A phenylalanine on the first strand of the target, a plasmid stabilization protein from Cyanophyceae, lay beside a hydrophobic stretch of helical surface edged with lysine and arginine. The binder directed at this site was a nanobody (VHH).

Target sequence: MQVEFRKTFKQDLRDIKDRKVLERIRAAIEEVENASSLLSVANVKSIQGHVGYYRIRIGDFRLGLYLDKSVVAFVRVLHRKEMYRYFP

Starting nanobody: QVQLQESGGGLVQAGGSLRLSCAASGRTISTDDMGWFRQAPGKEREFVAAIDSDGSSTNYADSVKGRFTISRDNAKNTVYLQMNSLKPEDTAVYYCAAGIWAGEYFFPAYWGQGTQVTVSS

Co-folded model of the target and the binder:
């Protein structure tokens, strides 16, 4: 699937210092790029009440996604405690 | 449709120079961080160089520092790799990528088709 990065995602990435987390985020992005559908990606769930919004779990972090047709926007990457407050 | 198209590859003798170009279409890359990668036969794709969206910061693999220079022309929607003092070890397919450069990591969203660089001794 085609991916896009929002400015908020870039800002969030630059705040992450843990190399293992960054490497797992890179692997998750590659998995999405290679997938034919978003729901086939490991640790993906839709966000109830918010059509087109999904999240991917990476340890204590969450990737916030928005799907528009066949393009997946990476919107946020936040600690799980912050994700529900700031995403969508 | 977003496309990245590399050009400027070819055959060159050791000690020579080449300038690679990567022209983007279907997207304005002025907000993207840009990178160059290369892949030699039987090896993994490896990082070569990165440049921030406004050209203010660059980074290079140790193997190319002092010999290669990444640059960008946002008005032309193009990124460049000037390769000087080429060695046979630089022989590879060179790819440009658009994405996010954060710390030591590059997160690609788009890849070019690649251009072959062959350095003979």
């Amino acid at each position: 699937m085609q991916v896009e990065f929002r400015k908020t995602f870039k800002q969030d990435l630059r705040d992450i210092k843990d190399r293992k987390v960054l490497e797992r985020i890179r692997a998750a992005i590659e998995e999405v790029e290679n997938a034919s559908s978003l729901l086939s990606v490991a640790n993906v769930k839709s966000i109830q009440g918010h059509v087109g919004y999904y999240r991917i779990r990476i340890g204590d972090f969450r990737l916030g996604l928005y799907l528009d047709k066949s393009v997946v926007a990476f919107v946020r990457v936040l600690h799980r405690k912050e994700m529900y407050r700031y995403f969508p | 449709q977003v496309q990245l198209q590399e050009s400027g590859g070819g055959l060159v003798q050791a000690g020579g120079s080449l300038r690679l170009s990567c022209a983007a279409s279907g997207r304005t890359i002025s907000t993207d961080d840009m990178g160059w990668f290369r892949q030699a036969p039987g090896k993994e794709r490896e990082f070569v160089a990165a440049i921030d969206s406004d050209g203010s910061s660059t980074n290079y693999a140790d193997s190319v520092k002092g010999r290669f220079t990444i640059s960008r022309d946002n008005a032309k929607n193009t990124v460049y790799l000037q390769m000087n003092s080429l060695k046979p070890e630089d022989t590879a397919v060179y790819y440009c990528a658009a994405g996010i450069w954060a710390g030591e990591y590059f997160f690609p969203a788009y890849w070019g088709q690649g251009t072959q660089v062959t350095v003979s001794s």

All structures and outcomes here came from computational models, and none was checked by experiment. Residues are numbered sequentially along each chain, not by an antibody scheme.

The nanobody's CDR3 supplied most of the starting interface. Its I100 lay against target F5, F9, K10 and L13, and its F107 against target F5, L13, L22, I25, R26 and I29. Binder D33, D52 and E104 paired with basic target residues, while binder Y110 reached the target's N-terminus. This design served as the current lead until a mutant displaced it.

## Mutant 1: D33Y+D52T

D33Y+D52T was predicted to be strongly deleterious. Binder D33 in CDR1 and D52 in CDR2 had each formed salt bridges with target K10 and R14, and the mutant could not be placed reliably. Removing both negative charges beside that basic pair may have been responsible, as may the bulk of the tyrosine.

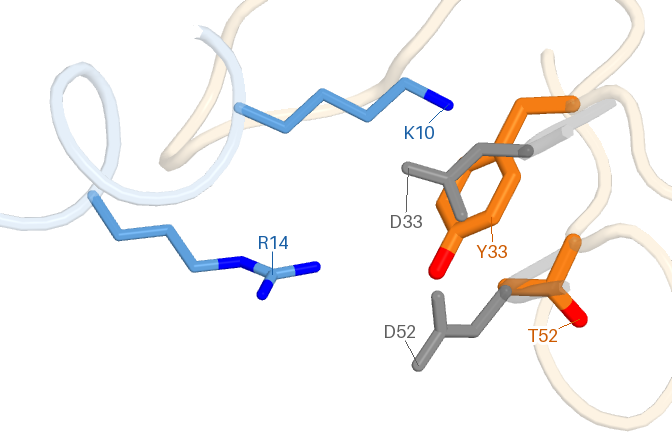
D33Y+D52T near target K10 and R14, with old side chains in gray, new ones in orange and target residues in blue. Each close-up shows one of several predicted models, with close polar atoms joined by dashes; the text goes by what most predictions agree on, which may be fewer bonds.

## Mutant 2: Y105R+F107L

Y105R+F107L came out behind in the prediction. Binder R105 kept the tyrosine's contact with target L22 and traded R19 for a salt bridge to E23. L107 still reached target L13 and R26 but no longer F5, L22, I25 or I29, and several binder contacts with target R14 disappeared. New contacts, including some at target Q2 and V3, apparently did not make up for the thinner hydrophobic cover.

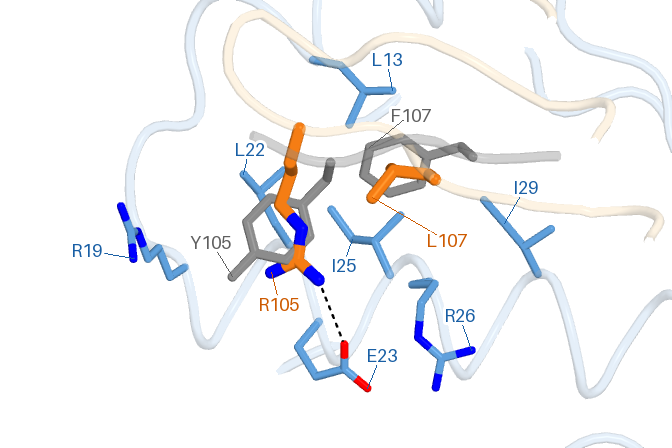
Y105R+F107L with target L13, R19, L22, E23, I25, R26 and I29.

## Mutant 3: F107Y+Y110H

F107Y+Y110H fell far behind in the prediction, with no dependable binding geometry. The added hydroxyl at binder 107 would have faced largely nonpolar surroundings. Histidine also shortened the side chain at 110, where tyrosine had hydrogen-bonded to target Q2 and the backbone of V3. Either could have unsettled the complex.

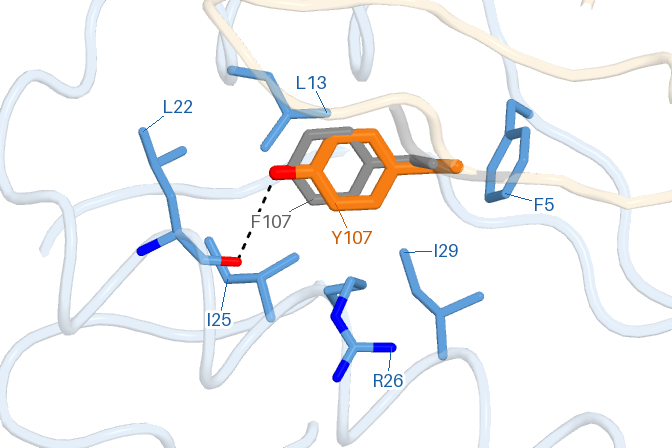
F107Y among target F5, L13, L22, I25, R26 and I29.

## Mutant 4: A109M+Y110F

For A109M+Y110F, the predicted effect was severely deleterious. Binder A109 had rested against target F5, possibly with little room for a methionine, and phenylalanine at 110 lacked the tyrosine's hydrogen-bonding hydroxyl. The modelled complex was too uncertain to show which mattered.

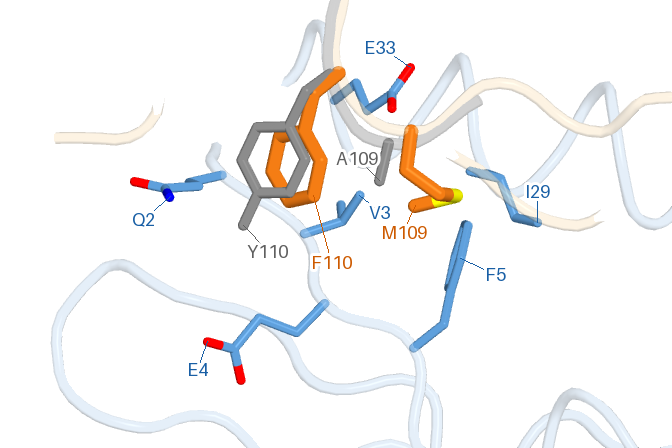
A109M+Y110F laid onto the earlier design's pose, near target Q2, V3, E4, F5, I29 and E33.

## Mutant 5: A102I+Y105L

A102I+Y105L was predicted to be beneficial and became the current lead. Binder I102 met target L13 and R14 as alanine had, but with more nonpolar surface. L105 lay against target L22 and E23, where tyrosine had met R19 and L22. Target R14 lost its salt bridge with binder D33 and its hydrogen bond with the W101 backbone. A closer aliphatic fit plausibly outweighed these losses, though neither mutation could be credited alone.

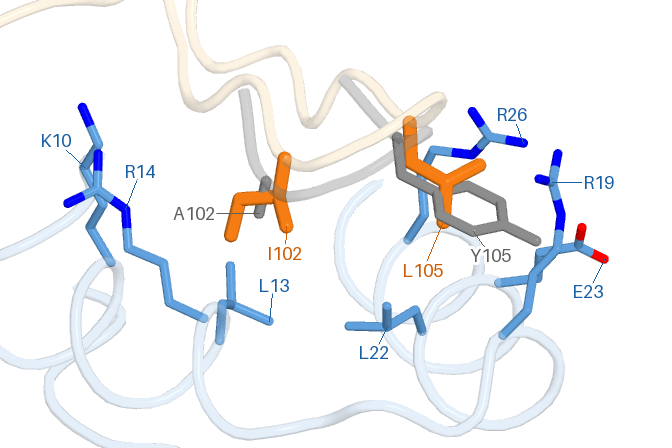
A102I+Y105L with target K10, L13, R14, R19, L22, E23 and R26.

## Mutant 6: I102Q+F106D

The prediction put I102Q+F106D far behind the current lead. Glutamine brought a polar amide to the binder position facing target L13 and R14. Binder F106 had only grazed target R26, and although aspartate might seem a natural partner for arginine, no trustworthy complex emerged. Both mutations made CDR3 less hydrophobic, which may have been the difficulty.

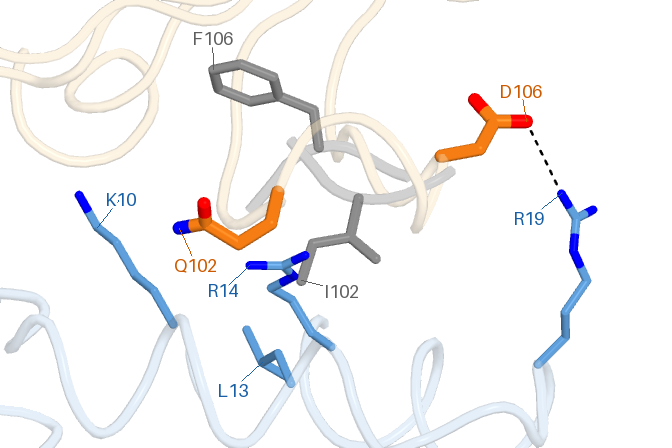
I102Q+F106D near target K10, L13, R14 and R19.

## Mutant 7: T31W+F107Q

T31W+F107Q was predicted to be highly deleterious. Binder T31 in CDR1 had skimmed target K10, whereas W31 leaned on K7. Q107 hydrogen-bonded to target R26 and touched E30, abandoning F5, L13, L22 and I25. Binder I102 also moved from target L13 and R14 to L22 and R26. The shift suggested that the loop had slipped once its central aromatic ring was gone.

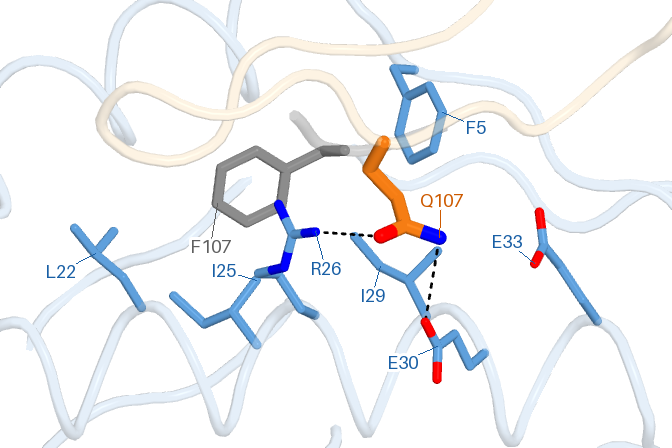
F107Q with target F5, L22, I25, R26, I29, E30 and E33.

## Mutant 8: I100L+Y110L

I100L+Y110L trailed the current lead in the prediction. Binder L100 retained target F5, F9 and K10 but missed L13, perhaps because leucine branches farther from the backbone than isoleucine. L110 held no lasting contact, where tyrosine had lain against target Q2. Binder I102 picked up target K10, but F107 lost F5 and the A109 backbone lost its hydrogen bond to Q2.

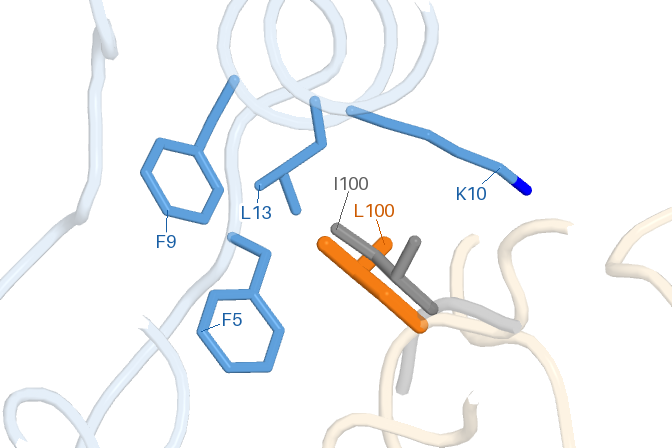
I100L beside target F5, F9, K10 and L13.

## Mutant 9: I102L+L105Y

With I102L+L105Y, the design came out far behind in the prediction. Binder L102 kept target L13 and R14, while the restored Y105 kept L22 and E23 and added contact with R19, including a hydrogen bond. Only the bond from the binder's A109 backbone to target Q2 was lost, so the contacts did not account for so large a drop.

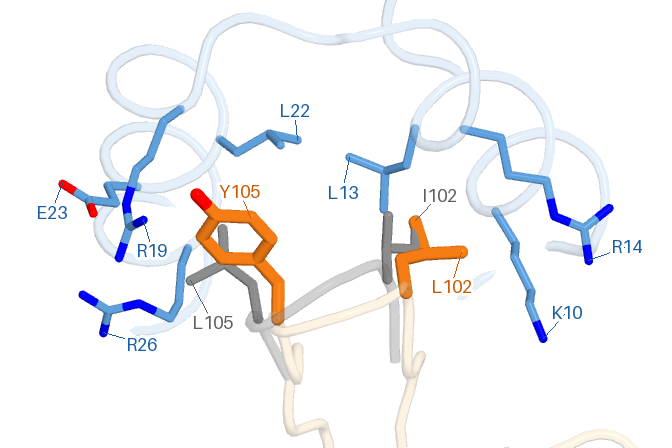
I102L+L105Y with target K10, L13, R14, R19, L22, E23 and R26.

## Mutant 10: E104D+P108T

E104D+P108T came out ahead in the prediction, and both mutations were carried forward. Binder D104 preserved the salt bridge to target R19 with a shorter side chain, giving up the glutamate's additional packing there. T108, like proline, only brushed target V3, F5, I29 and E33. No new contact explained the gain; a less mobile salt bridge or a more relaxed loop backbone were possibilities.

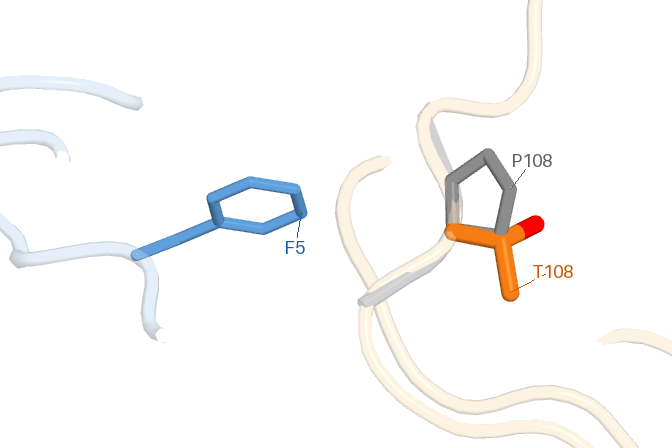
P108T next to target F5.

## Mutant 11: I102H+F106L

I102H+F106L was predicted to be strongly deleterious. Binder H102 kept target L13 and R14, reached L22, and hydrogen-bonded to the backbone of L13 and I16. L106 stayed as marginal to target R26 as phenylalanine had been. The added contacts gave no hint of the loss, which might have come from burying a polar ring or from weaker support for the loop at 106.

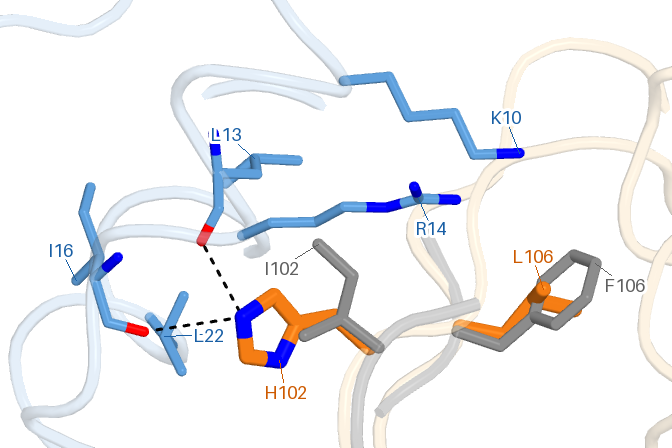
I102H+F106L with target K10, L13, R14, I16 and L22.

## Mutant 12: D33A+W101L

The prediction found D33A+W101L beneficial, making it the current lead. Binder A33 gave up the remaining salt bridge from that position to target K10, and neither W101 nor L101 touched the target consistently. The contacts left the improvement unexplained. D33 was evidently dispensable in this background, so its loss alone seemed an unlikely explanation for mutant 1.

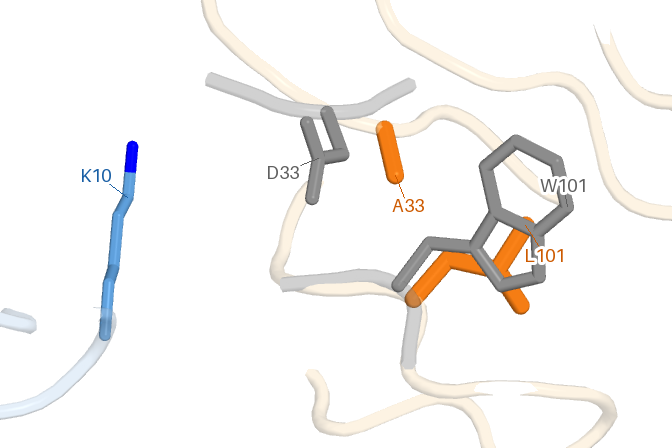
D33A+W101L near target K10.

## Mutant 13: F106W+T108K

F106W+T108K landed far behind in the prediction. Binder W106 remained at the fringe of target R26, while K108 replaced the threonine's glancing contacts with a salt bridge to target E30. Binder D32 gained a salt bridge to target K10, and I102 and A109 reached L22 and V3, respectively. However, binder A109 and Y110 both released target Q2, suggesting that the loop had been pulled out of position.

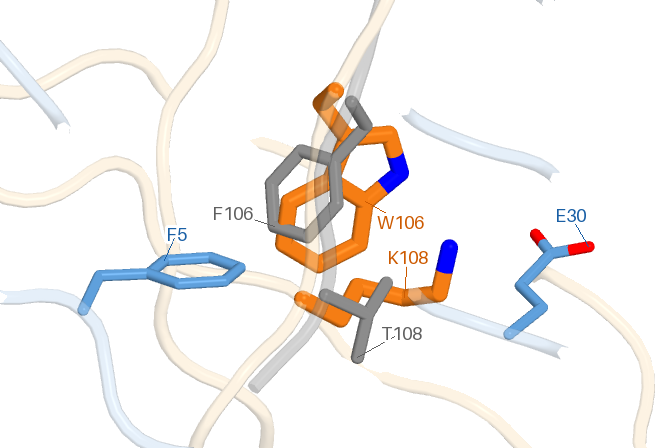
F106W+T108K with target F5 and E30.

## Mutant 14: G99T+L105Y

G99T+L105Y was predicted to be severely deleterious, and its position on the target was unresolved. Binder G99 had sat just within reach of target F5, where a branched side chain might have crowded the interface or strained the loop. Tyrosine also displaced the binder leucine that by then lay along target R19, L22 and E23.

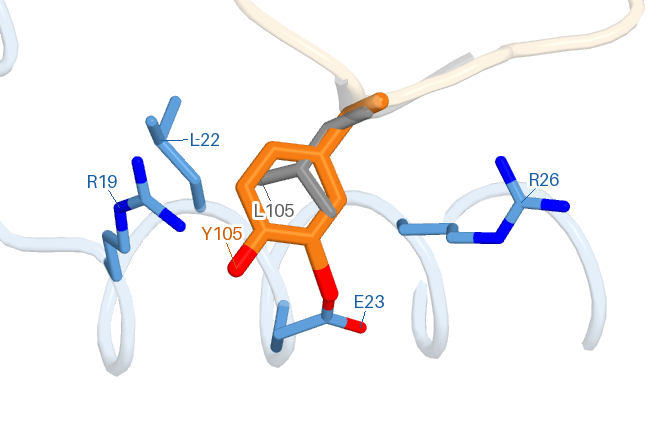
L105Y with target R19, L22, E23 and R26.

## Mutant 15: G99E+L105V

In the prediction, G99E+L105V finished far behind. No credible arrangement of the complex was found. Glutamate added bulk and charge at binder 99, close to target F5, and valine shortened the reach of 105 toward target L22. Together with mutant 14, this hinted at a need for glycine, although 105 had changed both times.

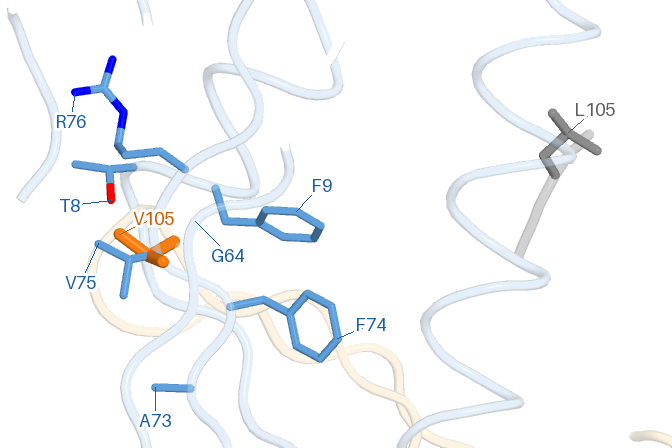
L105V laid onto the earlier design's pose, with target T8, F9, G64, A73, F74, V75 and R76 drawn.

## Mutant 16: I102L+L105Y

I102L+L105Y, now made on the lead from mutant 12, was predicted to be deleterious, though less so than in mutant 9. Binder L102 added target L22 to L13 and R14, while Y105 kept R19 and L22 but lost E23. These small changes did not clearly explain the result, but the isoleucine and leucine pairing had prevailed in both backgrounds.

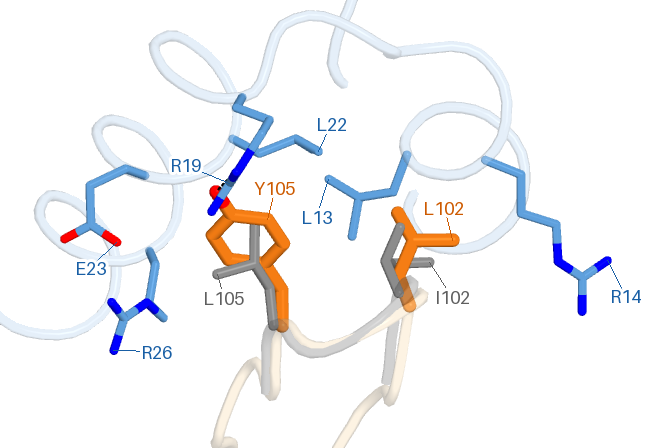
I102L+L105Y with target L13, R14, R19, L22, E23 and R26.

## Mutant 17: L105R+F106D

A large deleterious effect was predicted for L105R+F106D. In principle, the new binder charges could have paired with target E23 and R26, but the model gave no reliable complex. Arginine at 105 would also have been close to the like charge of target R19, and removing two adjacent hydrophobic side chains may have disrupted CDR3.

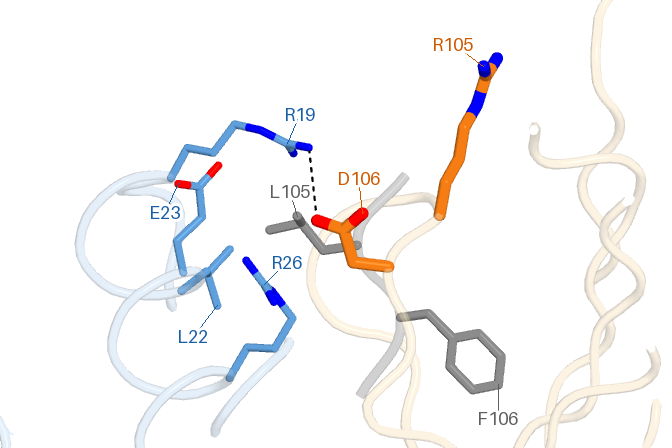
L105R+F106D near target R19, L22, E23 and R26.

## Mutant 18: D104W+F106Y

D104W+F106Y came out far behind in the prediction. Binder W104 made only fleeting contact with target R19, where aspartate had formed a salt bridge, and Y106 remained peripheral to target R26. Binder A109 and Y110 again lost target Q2. The missing charge pair was a plausible cause, though the change at 106 could not be excluded.

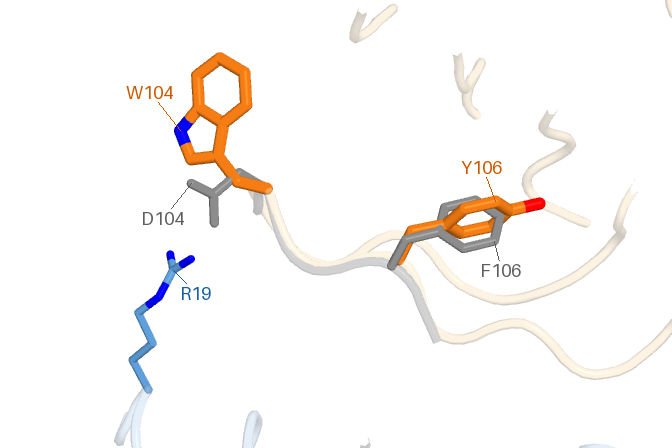
D104W+F106Y beside target R19.

## Mutant 19: I102A+F106L

I102A+F106L was predicted to be highly deleterious. Binder A102 still met target L13 and R14, with less surface to bury, and L106 scarcely reached R26. The binder's L101 backbone gained a hydrogen bond to target R14, but A109 and Y110 let go of Q2. Sharing F106L with mutant 11 raised the possibility that F106 helped shape the loop.

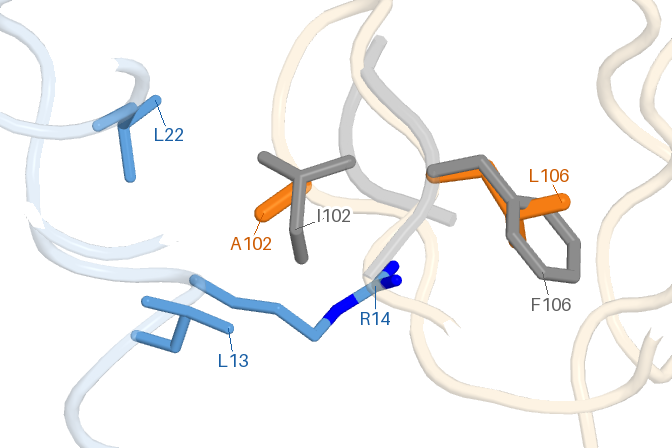
I102A+F106L with target L13, R14 and L22.

## The final design

The best design overall was mutant 12, which carried D33A+W101L+A102I+E104D+Y105L+P108T. It came out far ahead of the starting nanobody in the prediction, with a confidently modelled interface.

Final sequence: QVQLQESGGGLVQAGGSLRLSCAASGRTISTDAMGWFRQAPGKEREFVAAIDSDGSSTNYADSVKGRFTISRDNAKNTVYLQMNSLKPEDTAVYYCAAGILIGDLFFTAYWGQGTQVTVSS

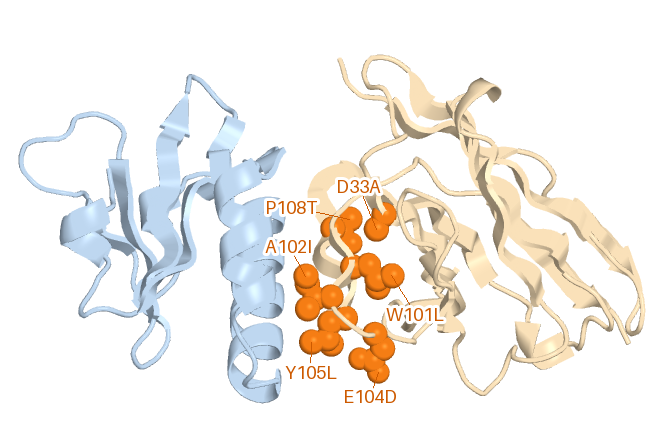
The whole final complex, with the target in pale blue, the binder in pale orange and side chains that differ from the start as orange spheres.

The predictions favored a hydrophobic CDR3 spread across the target's strand and helices. Binder F107 covered target F5, L13, L22, I25, R26 and I29, and binder I100 covered F5, F9, K10 and L13. Mutants with a smaller or more polar residue at 107, or leucine at 100, all fell behind. Beside this core, the preferred binder pair was isoleucine at 102, against target L13 and R14, and leucine at 105, against R19, L22 and E23.

At the edges, the models favored an acidic residue at binder 104 for target R19, and A109 and Y110 to hold target Q2, a grip that several losing mutants gave up. They also supported keeping binder G99 and F106, despite how little either touched the target. Because mutations always came in pairs, each preference for a single position remained an inference.

The changes to avoid, on these predictions, were added bulk at binder 99 or 109, polar side chains at 102 or 107, and the exchange of hydrophobic packing for charge. New salt bridges and hydrogen bonds repeatedly appeared in mutants that lost, while the favored designs kept the nonpolar patch around target F5, L13 and L22 covered.